Nanobody variants against a hemerythrin-like domain-containing protein

Target, a hemerythrin-like domain-containing protein from Actinomycetes: MSTVDDITALILDDHAAFRRGFARLDDARDEQELLAIWEALALHLDIHAEAEEAILYPHLVKHGDDGEDETADAIGDHNKIRDAIAESKLHPVGSKPWWEAVGTARKENSEHLAEEEDEALPDFRRHASFDLRAELGQRWLTFYGEHKNGRDLPFRDKDPQGYVADHR

Starting nanobody, numbered sequentially along the chain: EVQLVESGGGVVQPGRSLRLSCAASGFNLDLYSMHWVRQAPGKGLEWIGNIQRFEIPDYNPSLKSLVTISRDDSTNTLYLQMNSLRAEDTAIYYCARGPHMNGDGPLAYWGKGTLVTVSS

Modelled complex:
């Protein structure tokens, strides 16, 4: 069994990429580089949230020890991140309000990653066989291949309790 | 079967530019970290840089001003643009596939390389 196809490893790899992306913004030298880094990072954040909502969270809701609460919290976190990304697009790159929106996304994402890594992912691992982790990993890679630029994804807020009710 | 085939090498005069290609088959290159590495005669491997989805390319700091890595997902091809070539850029240039997208790990698949000779 290869860890390459394990959904938990793929998610953690994305989490590391987000941390690198925000750090690269700190080191960006001009507006053109800021825009390039942020556009790529923001798209990745949005697609990642949709992938978790399509692939991981349905299993967590049904089978996790605290899956409904963990998922409702995660959907709320994703909404805050999506909203901050949308807000950044309303302002000139590198401007004060642009940095405020990017900073909100960074803060909300950092808190979300900590909760997911400390709570939701361990809960998922307690209930998921290695075969399931590999199966969901393949779905994860297929999802990323199908949504390369996110054009088929709405990136809109979801009602946390409605989401949980729909997947119960 | 995973395959990587580099091309575009040859003899080039100092000061000129050259673009190398790496044709990938057996996988979608946009789902992996893709790297360029070179080896000058009698020297060890020198990492040039990488590109992966959702990130701008990352480069060896000593080469950053001289090289650009790009990809074309429609042709599944990786590129290395090199400018202002010098004799010390004479090397075999390899493309290599790293882990899925954002993973950290070894360069598990390599092409056979293409020779670039910078000479008058």

All structures and binding effects here are computed, not measured.

Variant 1. The binder edits are p.Asp30Gly/p.Met101Ala. Asp30 in CDR1 rests against target Lys148, and Met101 in CDR3 against target Tyr144. The variant is predicted to associate far less readily than the starting design, which remains the baseline. Gly30 has no steady partner, Ala101 only grazes target Arg20, and binder Arg53 stops packing against Tyr144. Lost side-chain surface is the likely cause, though the edits cannot be judged separately.

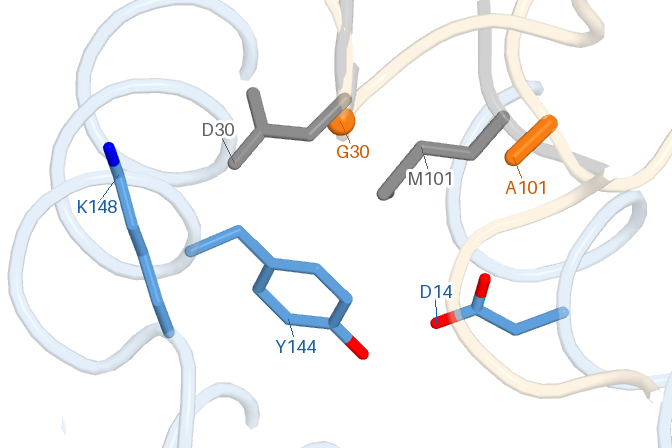
The p.Asp30Gly/p.Met101Ala edits, with old side chains in gray, new ones in orange, and target Asp14, Tyr144 and Lys148 in blue. Each close-up shows one of several predicted models, with close polar atoms joined by dashes; some don't hold up in repeat predictions, and the text doesn't count them.

Variant 2. The edit p.Gln52Arg replaces a CDR2 glutamine that brushes target Arg20. It makes predicted binding stronger and enters the baseline. Arg52 places its positive charge near that of Arg20, normally an unfavorable arrangement, so the contacts do not explain the gain.

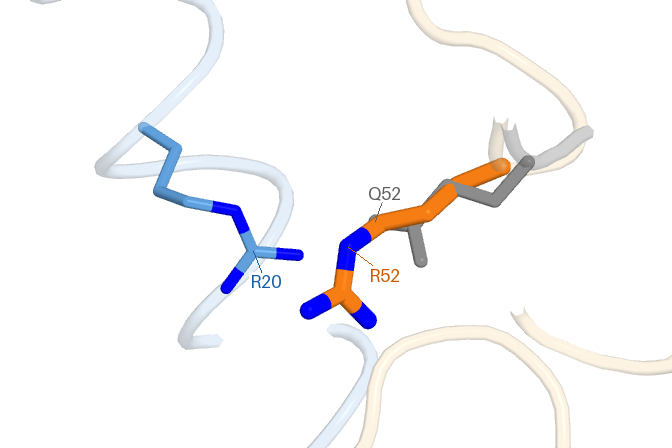
The p.Gln52Arg edit beside target Arg20.

Variant 3. The edits are p.Asp30Tyr/p.Arg53Leu. In the baseline, Asp30 forms a salt bridge with target Lys148. Arg53 in CDR2 lies against target Tyr144 and Lys148 and hydrogen-bonds to their backbone and that of His147. As far as predicted binding goes, the pair is beneficial, and both edits are kept. Tyr30 covers target Gly145 and Lys148. Binder Leu53 and Phe54 also pack against that lysine, while binder Asp73 takes over the salt bridge. Binder Met101 gains target Leu10, and binder Leu31 leaves Tyr144. Plausibly, the lysine's hydrocarbon stem gains nonpolar cover while its charge stays paired.

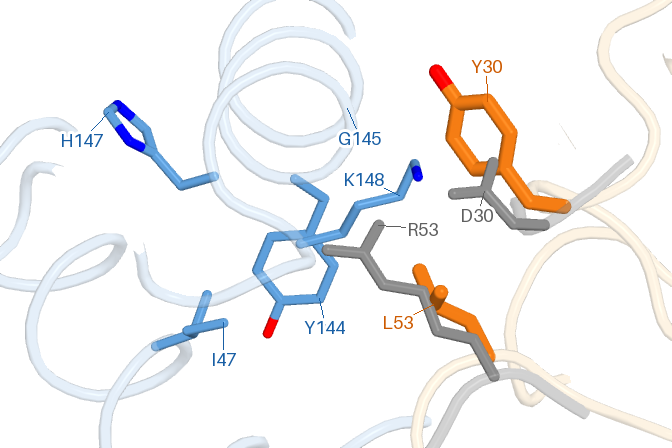
The p.Asp30Tyr/p.Arg53Leu edits with target Ile47, Tyr144, Gly145, His147 and Lys148.

Variant 4. The edits are p.Ile56Pro/p.Gly98Ala. Ile56 in CDR2 touches target Arg24, Ala36 and Ile37, with a backbone hydrogen bond to Arg24. Gly98 in CDR3 has no lasting target contact. Binding-wise, the variant is predicted to be essentially unchanged, and the baseline stands. Pro56 keeps only the packing against Arg24, and Ala98 remains unengaged. Binder Leu31 and Leu53 gain target Tyr144 as some packing on target Gly145 and Lys148 disappears, so gains may offset losses.

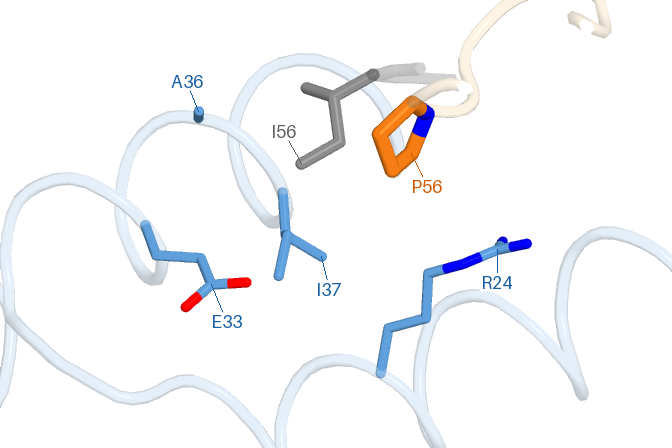
The p.Ile56Pro edit with target Arg24, Glu33, Ala36 and Ile37.

Variant 5. The edit p.Met101Tyr replaces a methionine nestled against target Leu10, Leu141 and Tyr144. The variant is expected to associate about as readily as the baseline and is not kept. Tyr101 retains those partners, reaches target Asp13 and Asp14, and hydrogen-bonds to target Asp14 and Trp140. The new bonds may only repay the cost of removing water from polar groups.

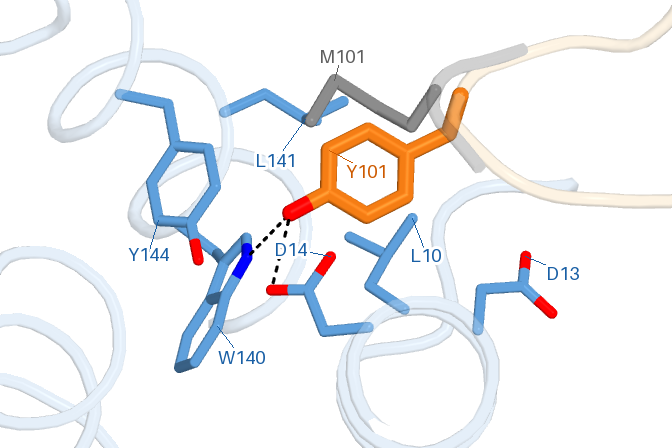
The p.Met101Tyr edit with target Leu10, Asp13, Asp14, Trp140, Leu141 and Tyr144.

Variant 6. The edits p.Ile56Pro/p.Met101Tyr replace the isoleucine on target Arg24, Ala36 and Ile37 and the methionine on target Leu10, Leu141 and Tyr144. Together they make computed binding much weaker, and the baseline holds. Tyr101 hydrogen-bonds to target Asp14 and Trp140, but neither it nor binder His100 packs against Leu141. Pro56 touches Ala36 and Ile37, while the backbone bonds from binder positions 56 and 57 to Arg24 vanish. Neither edit was costly in variants 4 and 5, so the combination may be what loosens the hold on Arg24.

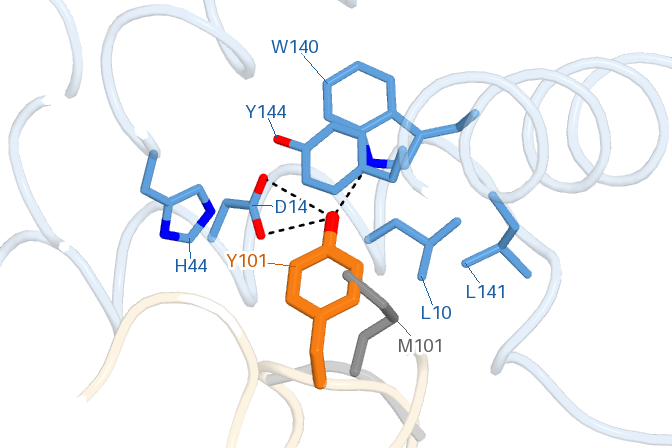
The p.Met101Tyr edit with target Leu10, Asp14, His44, Trp140, Leu141 and Tyr144.

Variant 7. The edits are p.Met101Tyr/p.Asn102Gly, both in CDR3. Met101 contacts target Leu10, Leu141 and Tyr144, while Asn102 touches target Asp13 and Ala17 and hydrogen-bonds to Asp14. For modelled binding, the pair is beneficial, and the variant becomes the baseline. Tyr101 lies against Tyr144 and hydrogen-bonds to Asp14 and, through its backbone, target Arg20. Gly102 only skims the surface, and binder His100 shifts from Leu141 to Leu10. Since the tyrosine alone was neutral, the glycine appears to make the difference in this setting, perhaps by giving the loop room to settle.

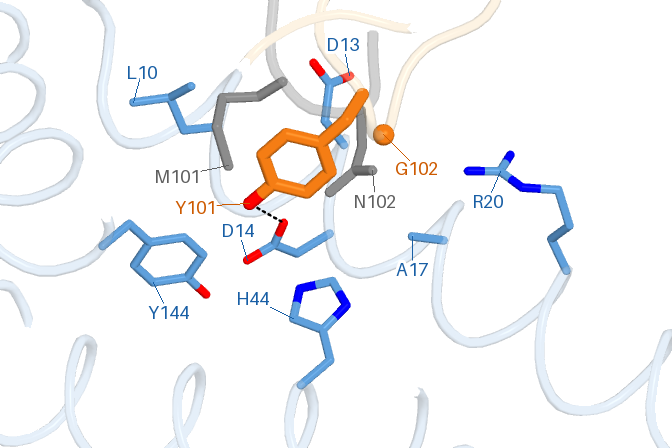
The p.Met101Tyr/p.Asn102Gly edits with target Leu10, Asp13, Asp14, Ala17, Arg20, His44 and Tyr144.

Variant 8. The edit p.Tyr101Ile replaces the tyrosine that bonds to target Asp14 and Arg20 and leans on target Tyr144. Predicted binding is about unchanged, and the tyrosine stays. Ile101 keeps only the Tyr144 contact, suggesting that nonpolar bulk matters more here than hydrogen bonding.

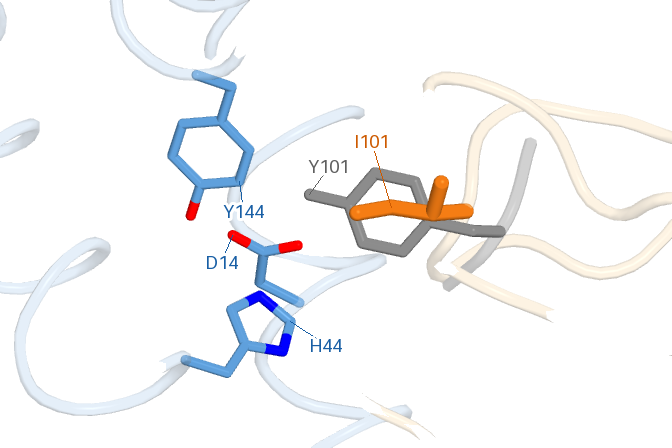
The p.Tyr101Ile edit with target Asp14, His44 and Tyr144.

Variant 9. The edits are p.Tyr30Glu/p.Gly102Phe. Tyr30 covers target Gly145 and Lys148, and Gly102 lightly touches target Asp13, Ala16, Ala17 and Arg20. The variant is predicted to associate less readily than the baseline and is dropped. Glu30 misses Gly145 and forms a salt bridge with Lys148 in place of binder Asp73. Phe102 presses on target Asp13, Ala17 and His44. Meanwhile, binder Arg52 loses its packing on Arg20, and binder Glu55 its salt bridge to target Arg24. These losses may outweigh the added CDR3 packing, and either edit could be responsible.

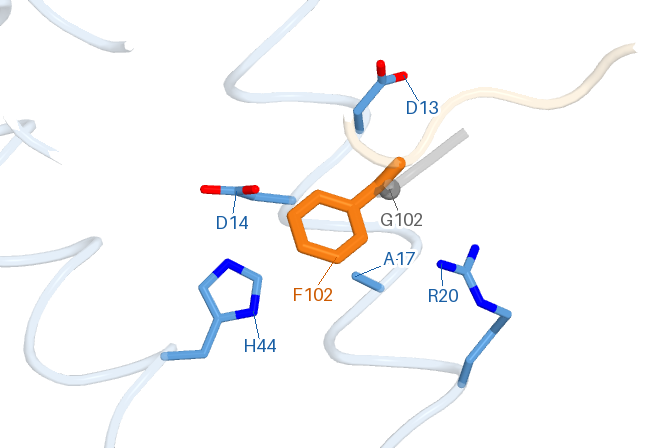
The p.Gly102Phe edit with target Asp13, Asp14, Ala17, Arg20 and His44.

Variant 10. The edit is p.Ile56Pro alone. Ile56 now touches target Arg24, Glu33, Ala36 and Ile37, with its backbone bonded to Arg24. The edit makes predicted binding no appreciably stronger or weaker and is not adopted. Pro56 preserves everything but the Glu33 contact, which probably explains the tolerance.

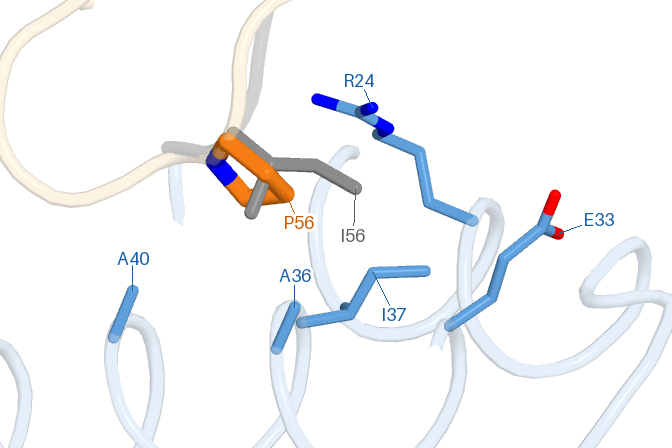
The p.Ile56Pro edit with target Arg24, Glu33, Ala36, Ile37 and Ala40.

Variant 11. The edits are p.Leu53Ile/p.Glu55Asp, in CDR2. Leu53 rests on target Lys148, and Glu55 forms salt bridges with target Arg20 and Arg24. As far as computed binding goes, the pair is strongly detrimental and is discarded. Ile53 only brushes target Tyr144, and Asp55 pairs with Arg24 alone. Binder Tyr30, Arg52 and Phe54 lose packing on target Gly145, Arg20 and Lys148, respectively. Aspartate may be too short to span the arginines, and isoleucine's branch near the backbone may fit poorly, but their effects are not separated.

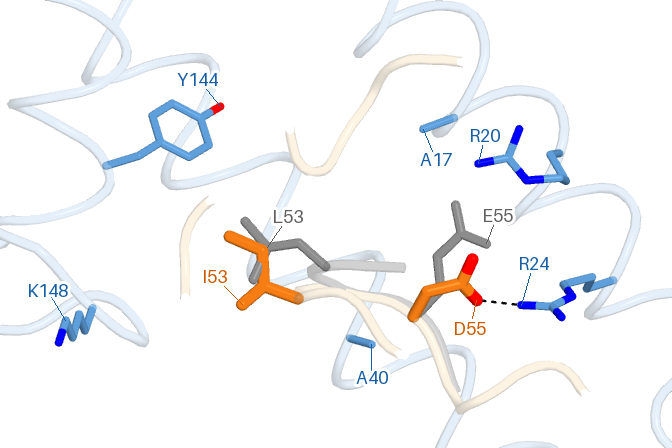
The p.Leu53Ile/p.Glu55Asp edits with target Ala17, Arg20, Arg24, Ala40, Tyr144 and Lys148.

Variant 12. The edits p.Tyr30Gly/p.Ile56Pro replace the ring on target Gly145 and Lys148 and the isoleucine on target Arg24, Glu33, Ala36 and Ile37. Binding-wise, the variant is predicted to be severely impaired, so the baseline stays. Gly30 holds no stable contact, Pro56 keeps only Ile37, and binder Pro57 loses its backbone bond to Arg24. Either site could contribute to the drop.

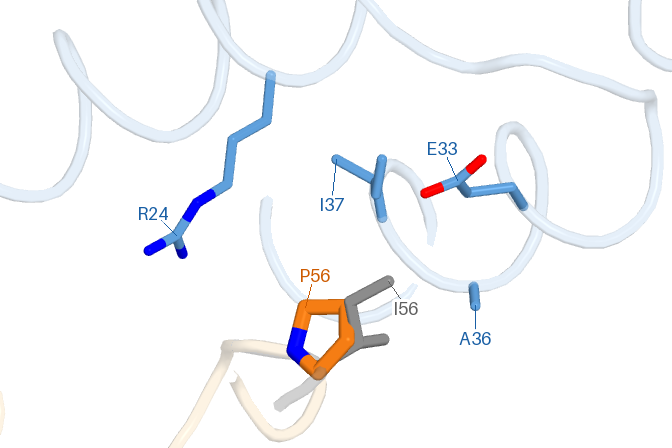
The p.Ile56Pro edit beside target Arg24, Glu33, Ala36 and Ile37.

Variant 13. The edit p.Tyr30Gly alone removes the ring from target Gly145 and Lys148. The variant is expected to associate far less readily than the baseline and is set aside. Gly30 is again disengaged, and binder Arg52 no longer packs against target Arg20. Binder Asn28 bonds to Lys148 and binder Leu31 reaches target Tyr144 and Gly145, apparently without compensating. Losing the tyrosine could therefore account for variant 12 by itself.

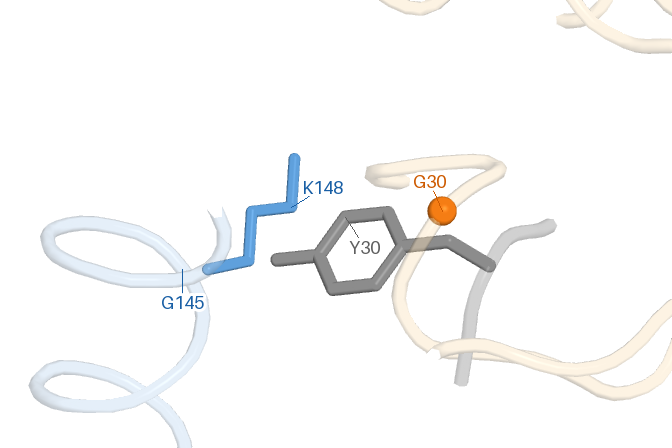
The p.Tyr30Gly edit with target Gly145 and Lys148.

Variant 14. The edit p.Tyr30Thr puts a small polar side chain where the ring meets target Gly145 and Lys148. It makes modelled binding weaker, and Tyr30 is retained. Thr30 touches Lys148 but not Gly145, and binder Asp73 goes from a salt bridge with the lysine to simple contact. Partial coverage plausibly explains why threonine costs less than glycine.

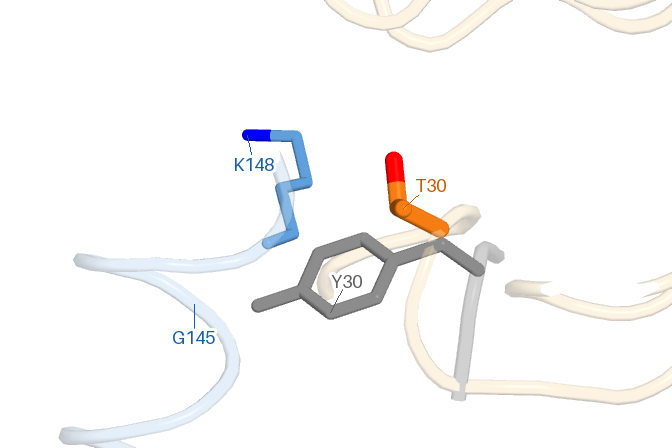
The p.Tyr30Thr edit with target Gly145 and Lys148.

Variant 15. The edit p.Arg52Asn replaces the arginine that lies against target Arg20 despite their like charges. For predicted binding, it is highly detrimental, and the baseline is kept. The variant cannot be placed reliably on the target, so no contacts are available to explain the loss.

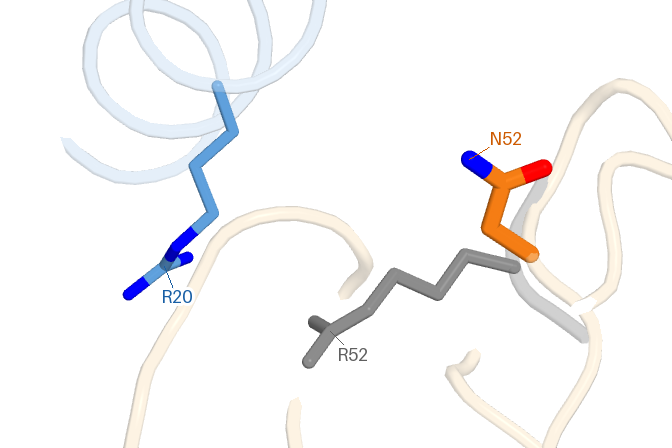
The p.Arg52Asn edit with target Arg20.

Variant 16. The edits are p.Ile56Met/p.Asp58Glu, in CDR2. Ile56 contacts target Arg24, Glu33, Ala36 and Ile37, while Asp58 just reaches Arg24. Binding-wise, the variant is computed to be greatly impaired and is not kept. Met56 retains the backbone bond to Arg24 but packs only against Glu33 and Ile37. Glu58 gains a salt bridge to Arg24 as binder Pro57 loses its backbone bond there. Either edit may disturb how the loop seats around that arginine.

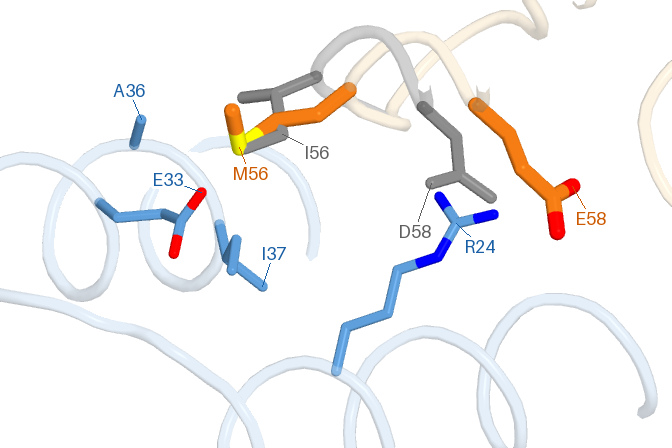
The p.Ile56Met/p.Asp58Glu edits with target Arg24, Glu33, Ala36 and Ile37.

The best design overall is variant 7, carrying p.Asp30Tyr/p.Gln52Arg/p.Arg53Leu/p.Met101Tyr/p.Asn102Gly. It is predicted to bind far better than the start, with a confidently modelled interface.

Final sequence: EVQLVESGGGVVQPGRSLRLSCAASGFNLYLYSMHWVRQAPGKGLEWIGNIRLFEIPDYNPSLKSLVTISRDDSTNTLYLQMNSLRAEDTAIYYCARGPHYGGDGPLAYWGKGTLVTVSS

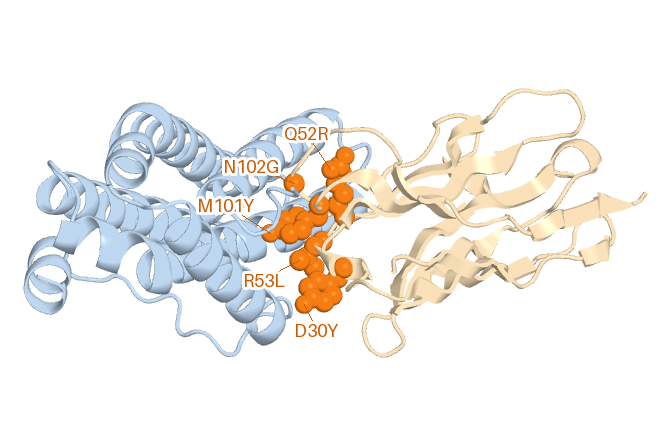
The whole final complex, with the target pale blue, the binder pale orange, and side chains that differ from the start as orange spheres.

Around target Gly145 and Lys148, the predictions favor broad packing from tyrosine at binder position 30, accompanied by Leu53, with framework Asp73 supplying the counter-charge. Binder Phe54, never varied, sits against target Leu43, His44, Ile47, Tyr144 and Lys148. At target Arg20 and Arg24, the favored arrangement has a glutamate at binder position 55 spanning the arginines, and backbone hydrogen bonds from binder Ile56 and Pro57 to Arg24. Binder position 52 prefers arginine to glutamine or asparagine, despite its charge. In CDR3, the predictions favor a bulky side chain at 101 against target Tyr144, with tyrosine and isoleucine about equal, followed by glycine at 102.

The predictions argue against small residues at binder position 30, asparagine at 52, and the seemingly conservative pairs p.Leu53Ile/p.Glu55Asp and p.Ile56Met/p.Asp58Glu. Proline at 56 is tolerated alone but unreliable in combination. An added hydrogen bond or salt bridge does not assure better predicted binding, especially when the CDR2 backbone loses its hold on target Arg24.